Engineer: The target, a putative signal-transduction protein with CBS domains from Terriglobia, carries its only tryptophan on a loop at the binding site.

Its sequence is: MKCKQAMTPDPVCCIPTDTVSNVAKRMKTEDVGSLPVCESRTSRKLVGIITDRDLAIKVVADSRDPNKVTTGDVMTWNPMTCHPDDDLDIAVHSMQSEQVRRIPIVNDAGVLVGIISQADIALRGSRPERTGEMVEDISRHSHAGVF

The starting minibinder is: DRRDRRRLRFILKLIRHYRRVYRRYRKQARHWKDVFEKFREKYPNSENFDESQAYEYHIYYKQWRNSRRQAIKYYRKYLYFRKLYERYKRRHHH

This is the structural model for those sequences.
């Protein structure tokens, strides 16, 4: 099964200039813990992702004004993504490895075309292989310079 | 056996995936490096930055640094799975 068959197409996104107050409201109305961030609503080129954890840690914990702080100030830039033609098991692996509940799906032009959640995986009935058992989470290993 | 062949095929998918992701971040890192260097050429004295120039400097530098860090991260994952593939293949003699 391909990512394009399992994904939620055309997901709601925000833009870097949106205030975090408006982003929090959108998360509430969409009942999601994260939103993809696009360069603009018309281009829909993915530039980031913002999570409820970003809001709690980078805004609330620092007593910042949510009506003045923008999405671009606190979002994760250039997040990990999958391609619509990737096998679904690659998206499942990537979500486990990156410890994320949702992963954006972008085409070759970098345009946001979908999002996969754990609920999407469960609904489609394809169980992840035990490949996650074979591959350890690399995020625990220190980075070594390759440049 | 059949389980071993399936595991090897999935590891190969991961190698291809992380190579593609690495190449994407490498391209982004080169782009933001060029943007940052052109900005520095245009405004060579950072002590004289106005608020707009200071903001642009910070964003361009941050984008370059983040893209470079991501490229390194996914290159290491690519290498890890290449080594894992070779070790697994030797143990199972396919």
């Amino acid at each position: 099964m391909k990512c394009k068959q399992a994904m939620t197409p055309d997901p709601v996104c925000c833009i870097p200039t949106d205030t975090v107050s408006n982003v929090a409201k959108r998360m509430k109305t969409e009942d999601v813990g994260s939103l993809p961030v696009c360069e603009s609503r018309t281009s829909r080129k993915l530039v980031g992702i913002i999570t409820d954890r970003d809001l709690a840690i980078k805004v609330v914990a620092d007593s910042r004004d949510p009506n003045k702080v923008t999405t671009g100030d606190v979002m994760t830039w250039n997040p990990m993504t999958c391609h619509p033609d990737d096998d679904l098991d690659i998206a499942v692996h990537s979500m486990q490895s990156e410890q994320v509940r949702r992963i954006p799906i972008v085409n070759d032009a970098g345009v946001l075309v979908g999002i996969i959640s754990q609920a999407d995986i469960a609904l489609r009935g394809s169980r992840p292989e035990r490949t996650g058992e074979m591959v350890e989470d690399i995020s625990r290993h220190s980075h070594a310079g390759v440049f | 056996d059949r389980r071993d062949r399936r595991r090897l095929r999935f590891i190969l998918k991961l190698i291809r995936h992380y190579r593609r992701v690495y190449r994407r971040y490498r391209k982004q890192a080169r782009h933001w490096k060029d943007v940052f260097e052109k900005f520095r050429e245009k405004y060579p004295n950072s002590e004289n930055f106005d608020e707009s120039q200071a903001y642009e400097y910070h964003i361009y530098y941050k984008q370059w640094r983040n893209s470079r860090r991501q490229a390194i991260k996914y290159y290491r994952k690519y290498l890890y799975f290449r080594k894992l593939y070779e070790r697994y293949k030797r143990r199972h003699h396919h």

How do they meet?

Analyst: Binder helix 1 lies along the target helix bearing I90 and H93, and both binder helices reach the target loop from W77 to M80. All structures and outcomes here are predictions, with no measurements behind them.

Engineer: On binder helix 2, K62 grazes target D73. What does K62N do?

Analyst: The mutant scores about the same, so the parent sequence, our best so far, stays. The asparagine finds no lasting partner.

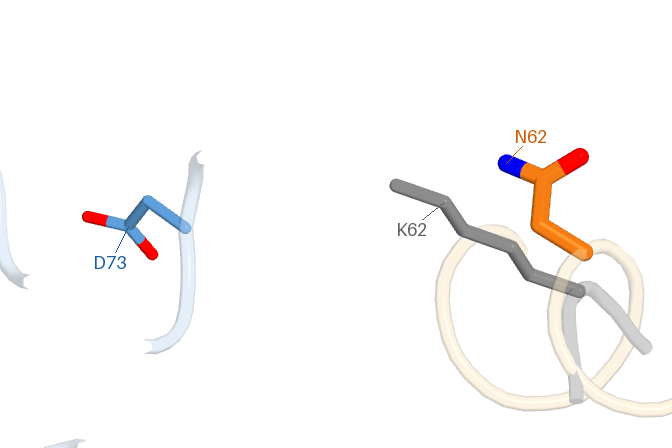
K62N near target D73, with the old side chain gray, the new one orange and target residues blue. These views use one predicted model apiece and draw its polar contacts as dashes; the text follows the consensus of the predictions, so the two can differ.

Engineer: And R7K, on helix 1, where the arginine rests against target M134?

Analyst: Predicted binding is essentially unchanged. The lysine forms a salt bridge with target D137 and touches I138, apparently an even trade.

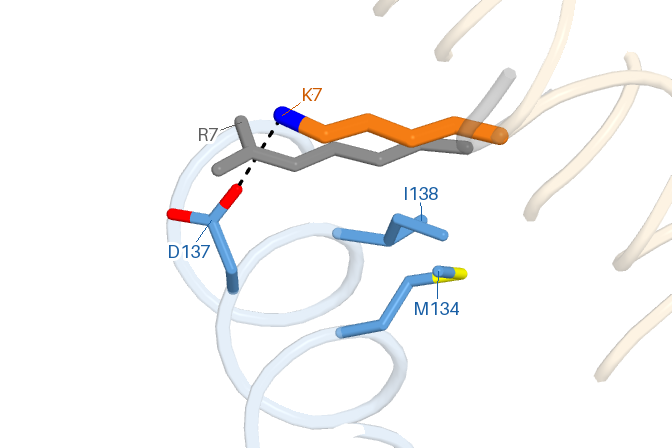
R7K with target M134, D137 and I138.

Engineer: R76L changes a helix 2 residue with no stable target contact. What happens?

Analyst: It ties with the parent sequence. The leucine reaches target F147, to no evident benefit.

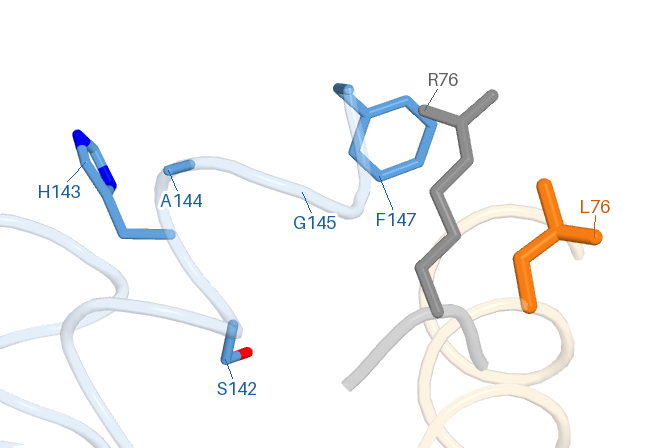
R76L with target S142, H143 and F147.

Engineer: Binder Y25, on helix 1, leans on target N78 and hydrogen-bonds to the backbone of N78, P79 and M80. What about Y25F?

Analyst: It is predicted to bind more tightly and becomes the parent sequence. The ring stays against target N78, but the binder shifts: its Y18 meets target M80, and its N66 and Q70 hydrogen-bond to target N78. Losing the hydroxyl may let both helices settle into a better fit.

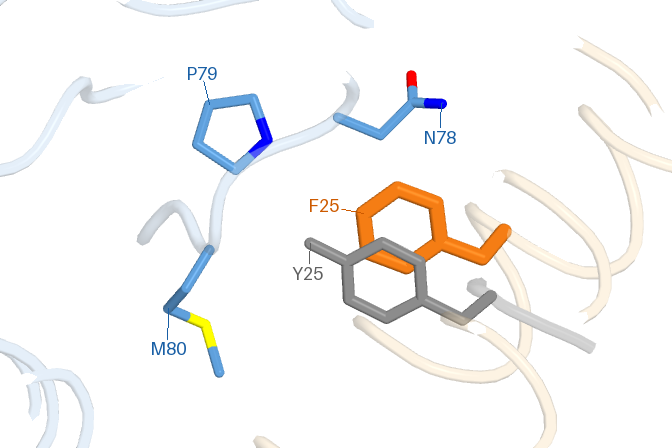
Y25F with target N78, P79 and M80.

Engineer: Binder K62 now brushes target W77. How does K62S fare?

Analyst: It is far inferior by the score. The serine holds no contact, and although binder Y55 gains a hydrogen bond to target D73, binder F10, Y18 and N66 lose their contacts with target M134, M80 and N78, respectively. Why serine costs so much when asparagine is tolerated in the earlier pose is unclear.

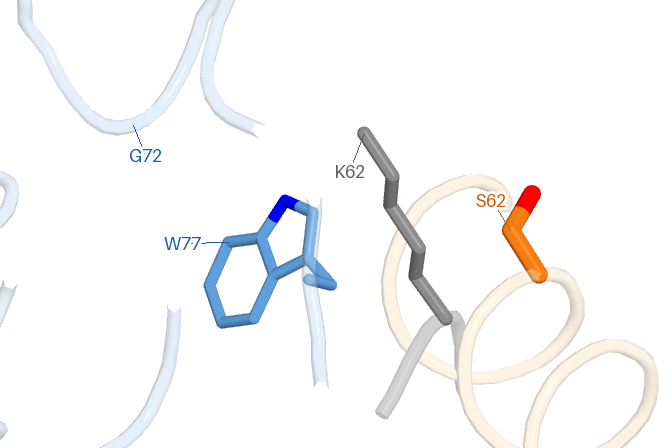
K62S with target G72 and W77.

Engineer: Binder Y18 touches target M80 and hydrogen-bonds to H93, while binder L84, on helix 2, contacts target I138. What of Y18M/L84K?

Analyst: This mutant is predicted to bind far more weakly. It has no reliable placement on the target, and neither mutation can be blamed alone.

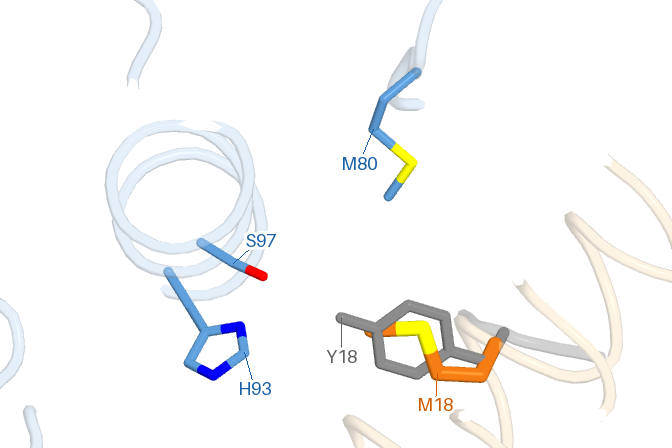
Y18M with target M80, H93 and S97.

Engineer: On helix 2, K77 hydrogen-bonds to target S97. Does K77R change anything?

Analyst: It is inferior by the score. The arginine keeps that bond and adds a salt bridge to target E98 and contact with F147, but binder N66 loses its bond to target N78. That loss may outweigh the gains.

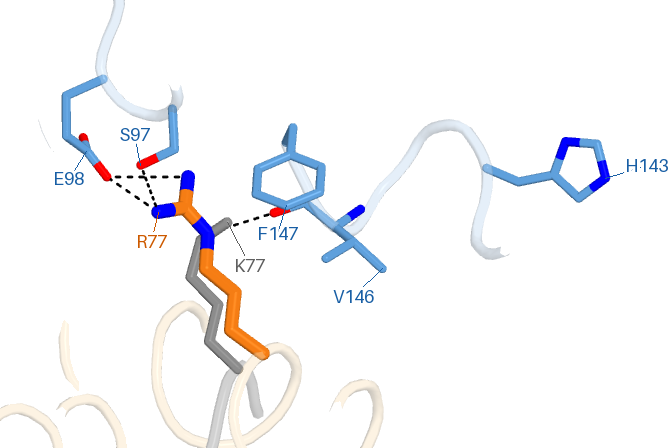
K77R with target S97, E98 and F147.

Engineer: Y18F/Y80F alters the tyrosine bonded to target H93 and a helix 2 tyrosine that bonds to target I138's backbone and touches S142. What is the result?

Analyst: Much weaker predicted binding, with no dependable pose. Both mutants lacking Y18 do badly, suggesting that its hydroxyl matters, though neither isolates it.

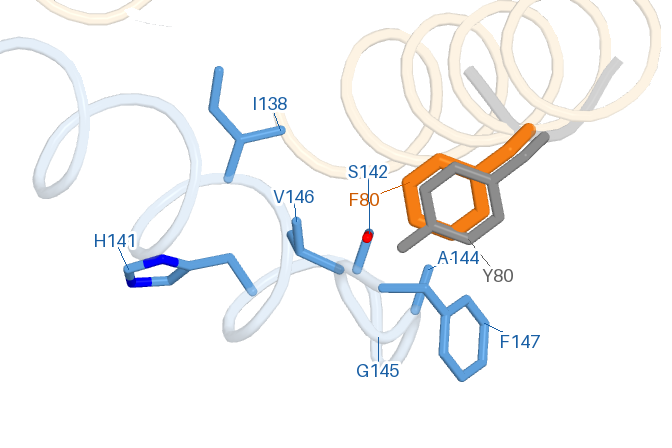
Y80F with target I138, H141 and S142.

Engineer: What about L84E alone, replacing the leucine against target I138?

Analyst: The score hardly moves. The glutamate has no steady partner, and binder F10 and F81 let go of target M134 and I138, so that patch seems dispensable.

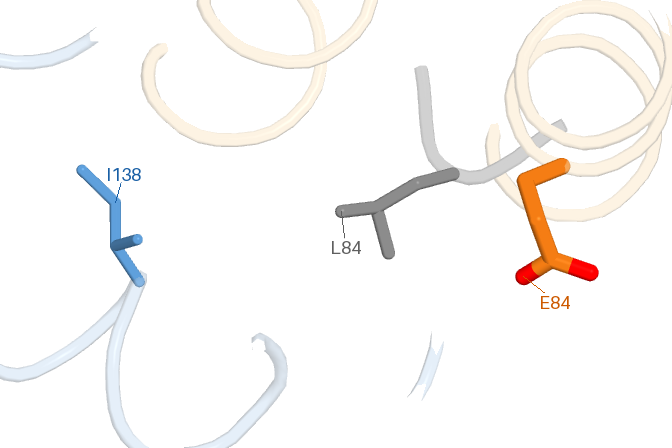
L84E with target I138.

Engineer: On helix 1, R6 sits near another positive charge, target R130. And R6Q?

Analyst: It comes out level. The glutamine makes no stable contact, while binder N66 picks up target W77. Any repulsion relieved is probably minor.

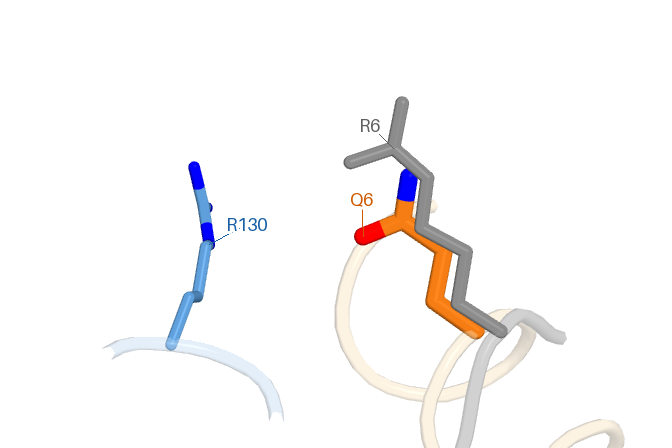
R6Q with target R130.

Engineer: On the same helix, I11 only skims target I138. What does I11L give?

Analyst: No appreciable change in predicted binding. Binder L11, R7 and Y88 gather on target I138 as binder F81 leaves it, and R7 pairs with target D137. Extra contact here seems to earn little.

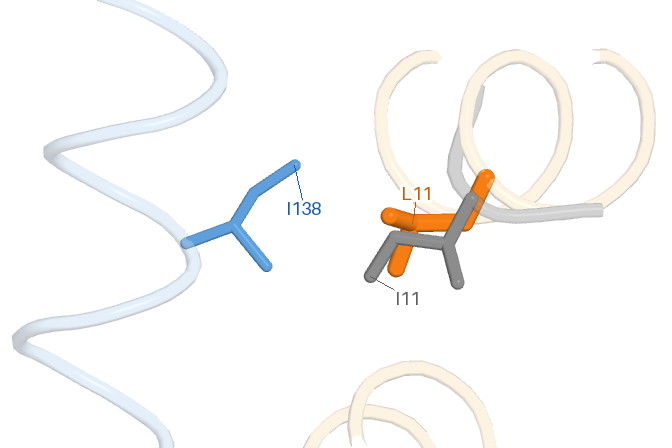
I11L with target I138.

Engineer: Binder F10 lies against target D89, M134 and V135, and binder R20 touches target H83 and salt-bridges to D86. How does F10N/R20S do?

Analyst: By the score it is far inferior, and its pose is uncertain. Losing the aromatic surface, the charge pair or both could unseat helix 1.

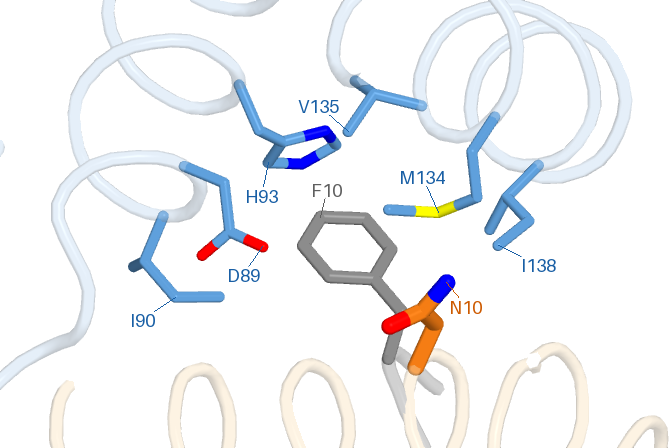
F10N with target D89, I90, M134 and V135.

Engineer: On helix 2, Q63 rests on target W77. What follows from Q63L?

Analyst: It is superior by the score and joins Y25F in the parent sequence. The leucine contacts both target V47 and W77, a nonpolar surface that likely suits it better than an amide. Binder W32, Y55 and I59 gain target E39, T17 and W77, respectively, although binder N66 loses its bond to target N78 and binder F81 leaves target I138.

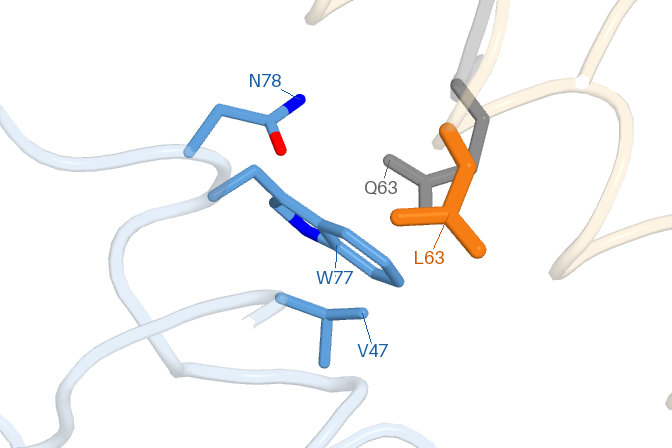
Q63L with target V47, W77 and N78.

Engineer: Binder N66 now sits against target W77. What about N66Q?

Analyst: The mutant is predicted to bind more weakly. The glutamine still touches W77, and binder Y74 gains packing with target E98, so the contacts offer no clear cause. The longer side chain may fit less comfortably.

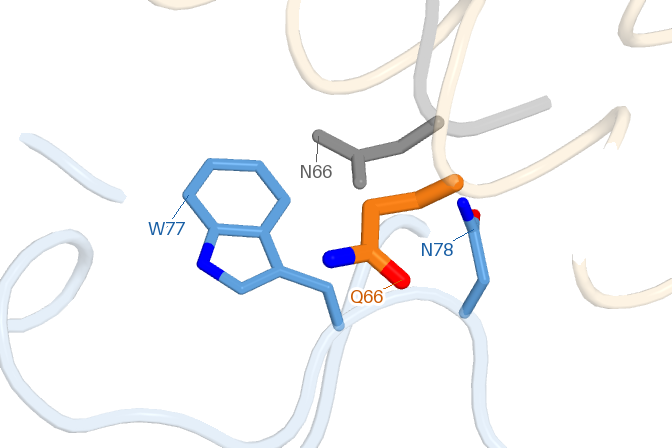
N66Q with target W77 and N78.

Engineer: On helix 1, L14 contacts target I90 and H93, and binder Q28 hydrogen-bonds to target N78. And L14I/Q28N?

Analyst: It roughly matches the parent sequence and is not kept. The isoleucine retains only H93, and the shorter amide loses N78. Binder R24 and W32 shed contacts while R7, Y74 and F81 gain some, perhaps balancing out.

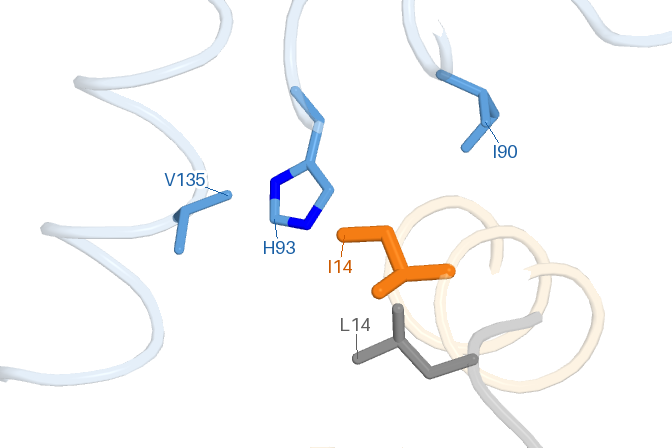
L14I with target I90, H93 and V135.

Engineer: V21L/N66T changes a helix 1 valine on target M80 and the asparagine on target W77. How does it compare?

Analyst: Tighter binding is predicted, and both mutations enter the parent sequence. The leucine stays on M80, while the threonine keeps W77 and hydrogen-bonds to target N78. Binder K13 gains packing with target D87, and binder Y74 loses a hydrogen bond to target E98. Fuller nonpolar packing, the restored loop bond or both could explain the gain.

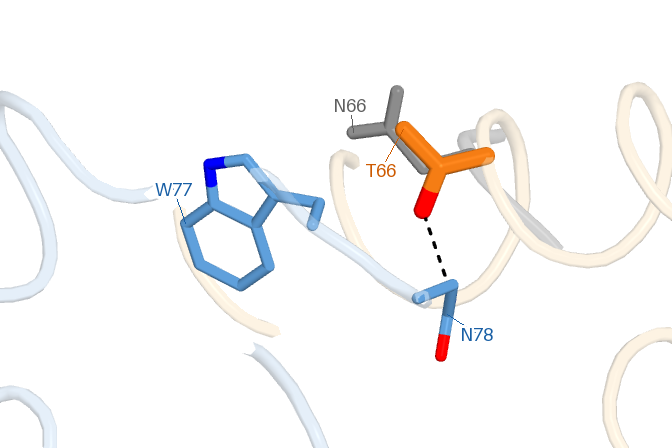
N66T with target W77 and N78.

Engineer: With that leucine against target M80, what does L21R do?

Analyst: It is far inferior by the score. The arginine keeps M80 and hydrogen-bonds to target T81, but binder K13 loses packing with target D87 and I90, and binder H17 with target C82. Accommodating a long, charged side chain probably disturbs helix 1.

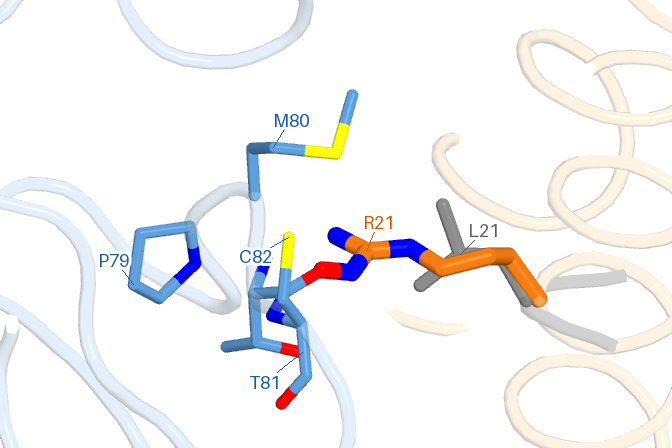
L21R with target M80, T81 and C82, the old binder overlaid on the new pose.

Engineer: Which design is best overall?

Analyst: V21L/Y25F/Q63L/N66T, which is predicted to bind far more tightly than the start, with a confidently modelled interface.

Its sequence is: DRRDRRRLRFILKLIRHYRRLYRRFRKQARHWKDVFEKFREKYPNSENFDESQAYEYHIYYKLWRTSRRQAIKYYRKYLYFRKLYERYKRRHHH

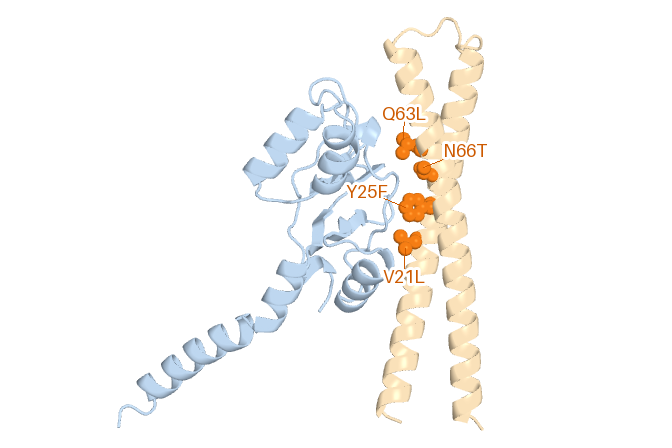
The final complex, with the target pale blue, the binder pale orange and side chains that differ from the start as orange spheres.

Engineer: So what does this target want from a binder?

Analyst: The predictions favor a close, largely nonpolar fit around the target loop from W77 to M80. On the binder, that means phenylalanine at 25, leucine at 63 and, supported only as a pair, leucine at 21 with threonine at 66. Binder Q28, T66, S67 and Q70 supply hydrogen bonds to target N78.

Along helix 1, the favored design keeps nonpolar F10 and L14 against target I90, positive K13 and R20 facing the target's aspartates, and Y18 bonded to target H93, though none of these is tested alone. The predictions argue against arginine at binder positions 21 or 77, glutamine at 66 and serine at 62, and they show little reward for added contacts near target I138 and F147.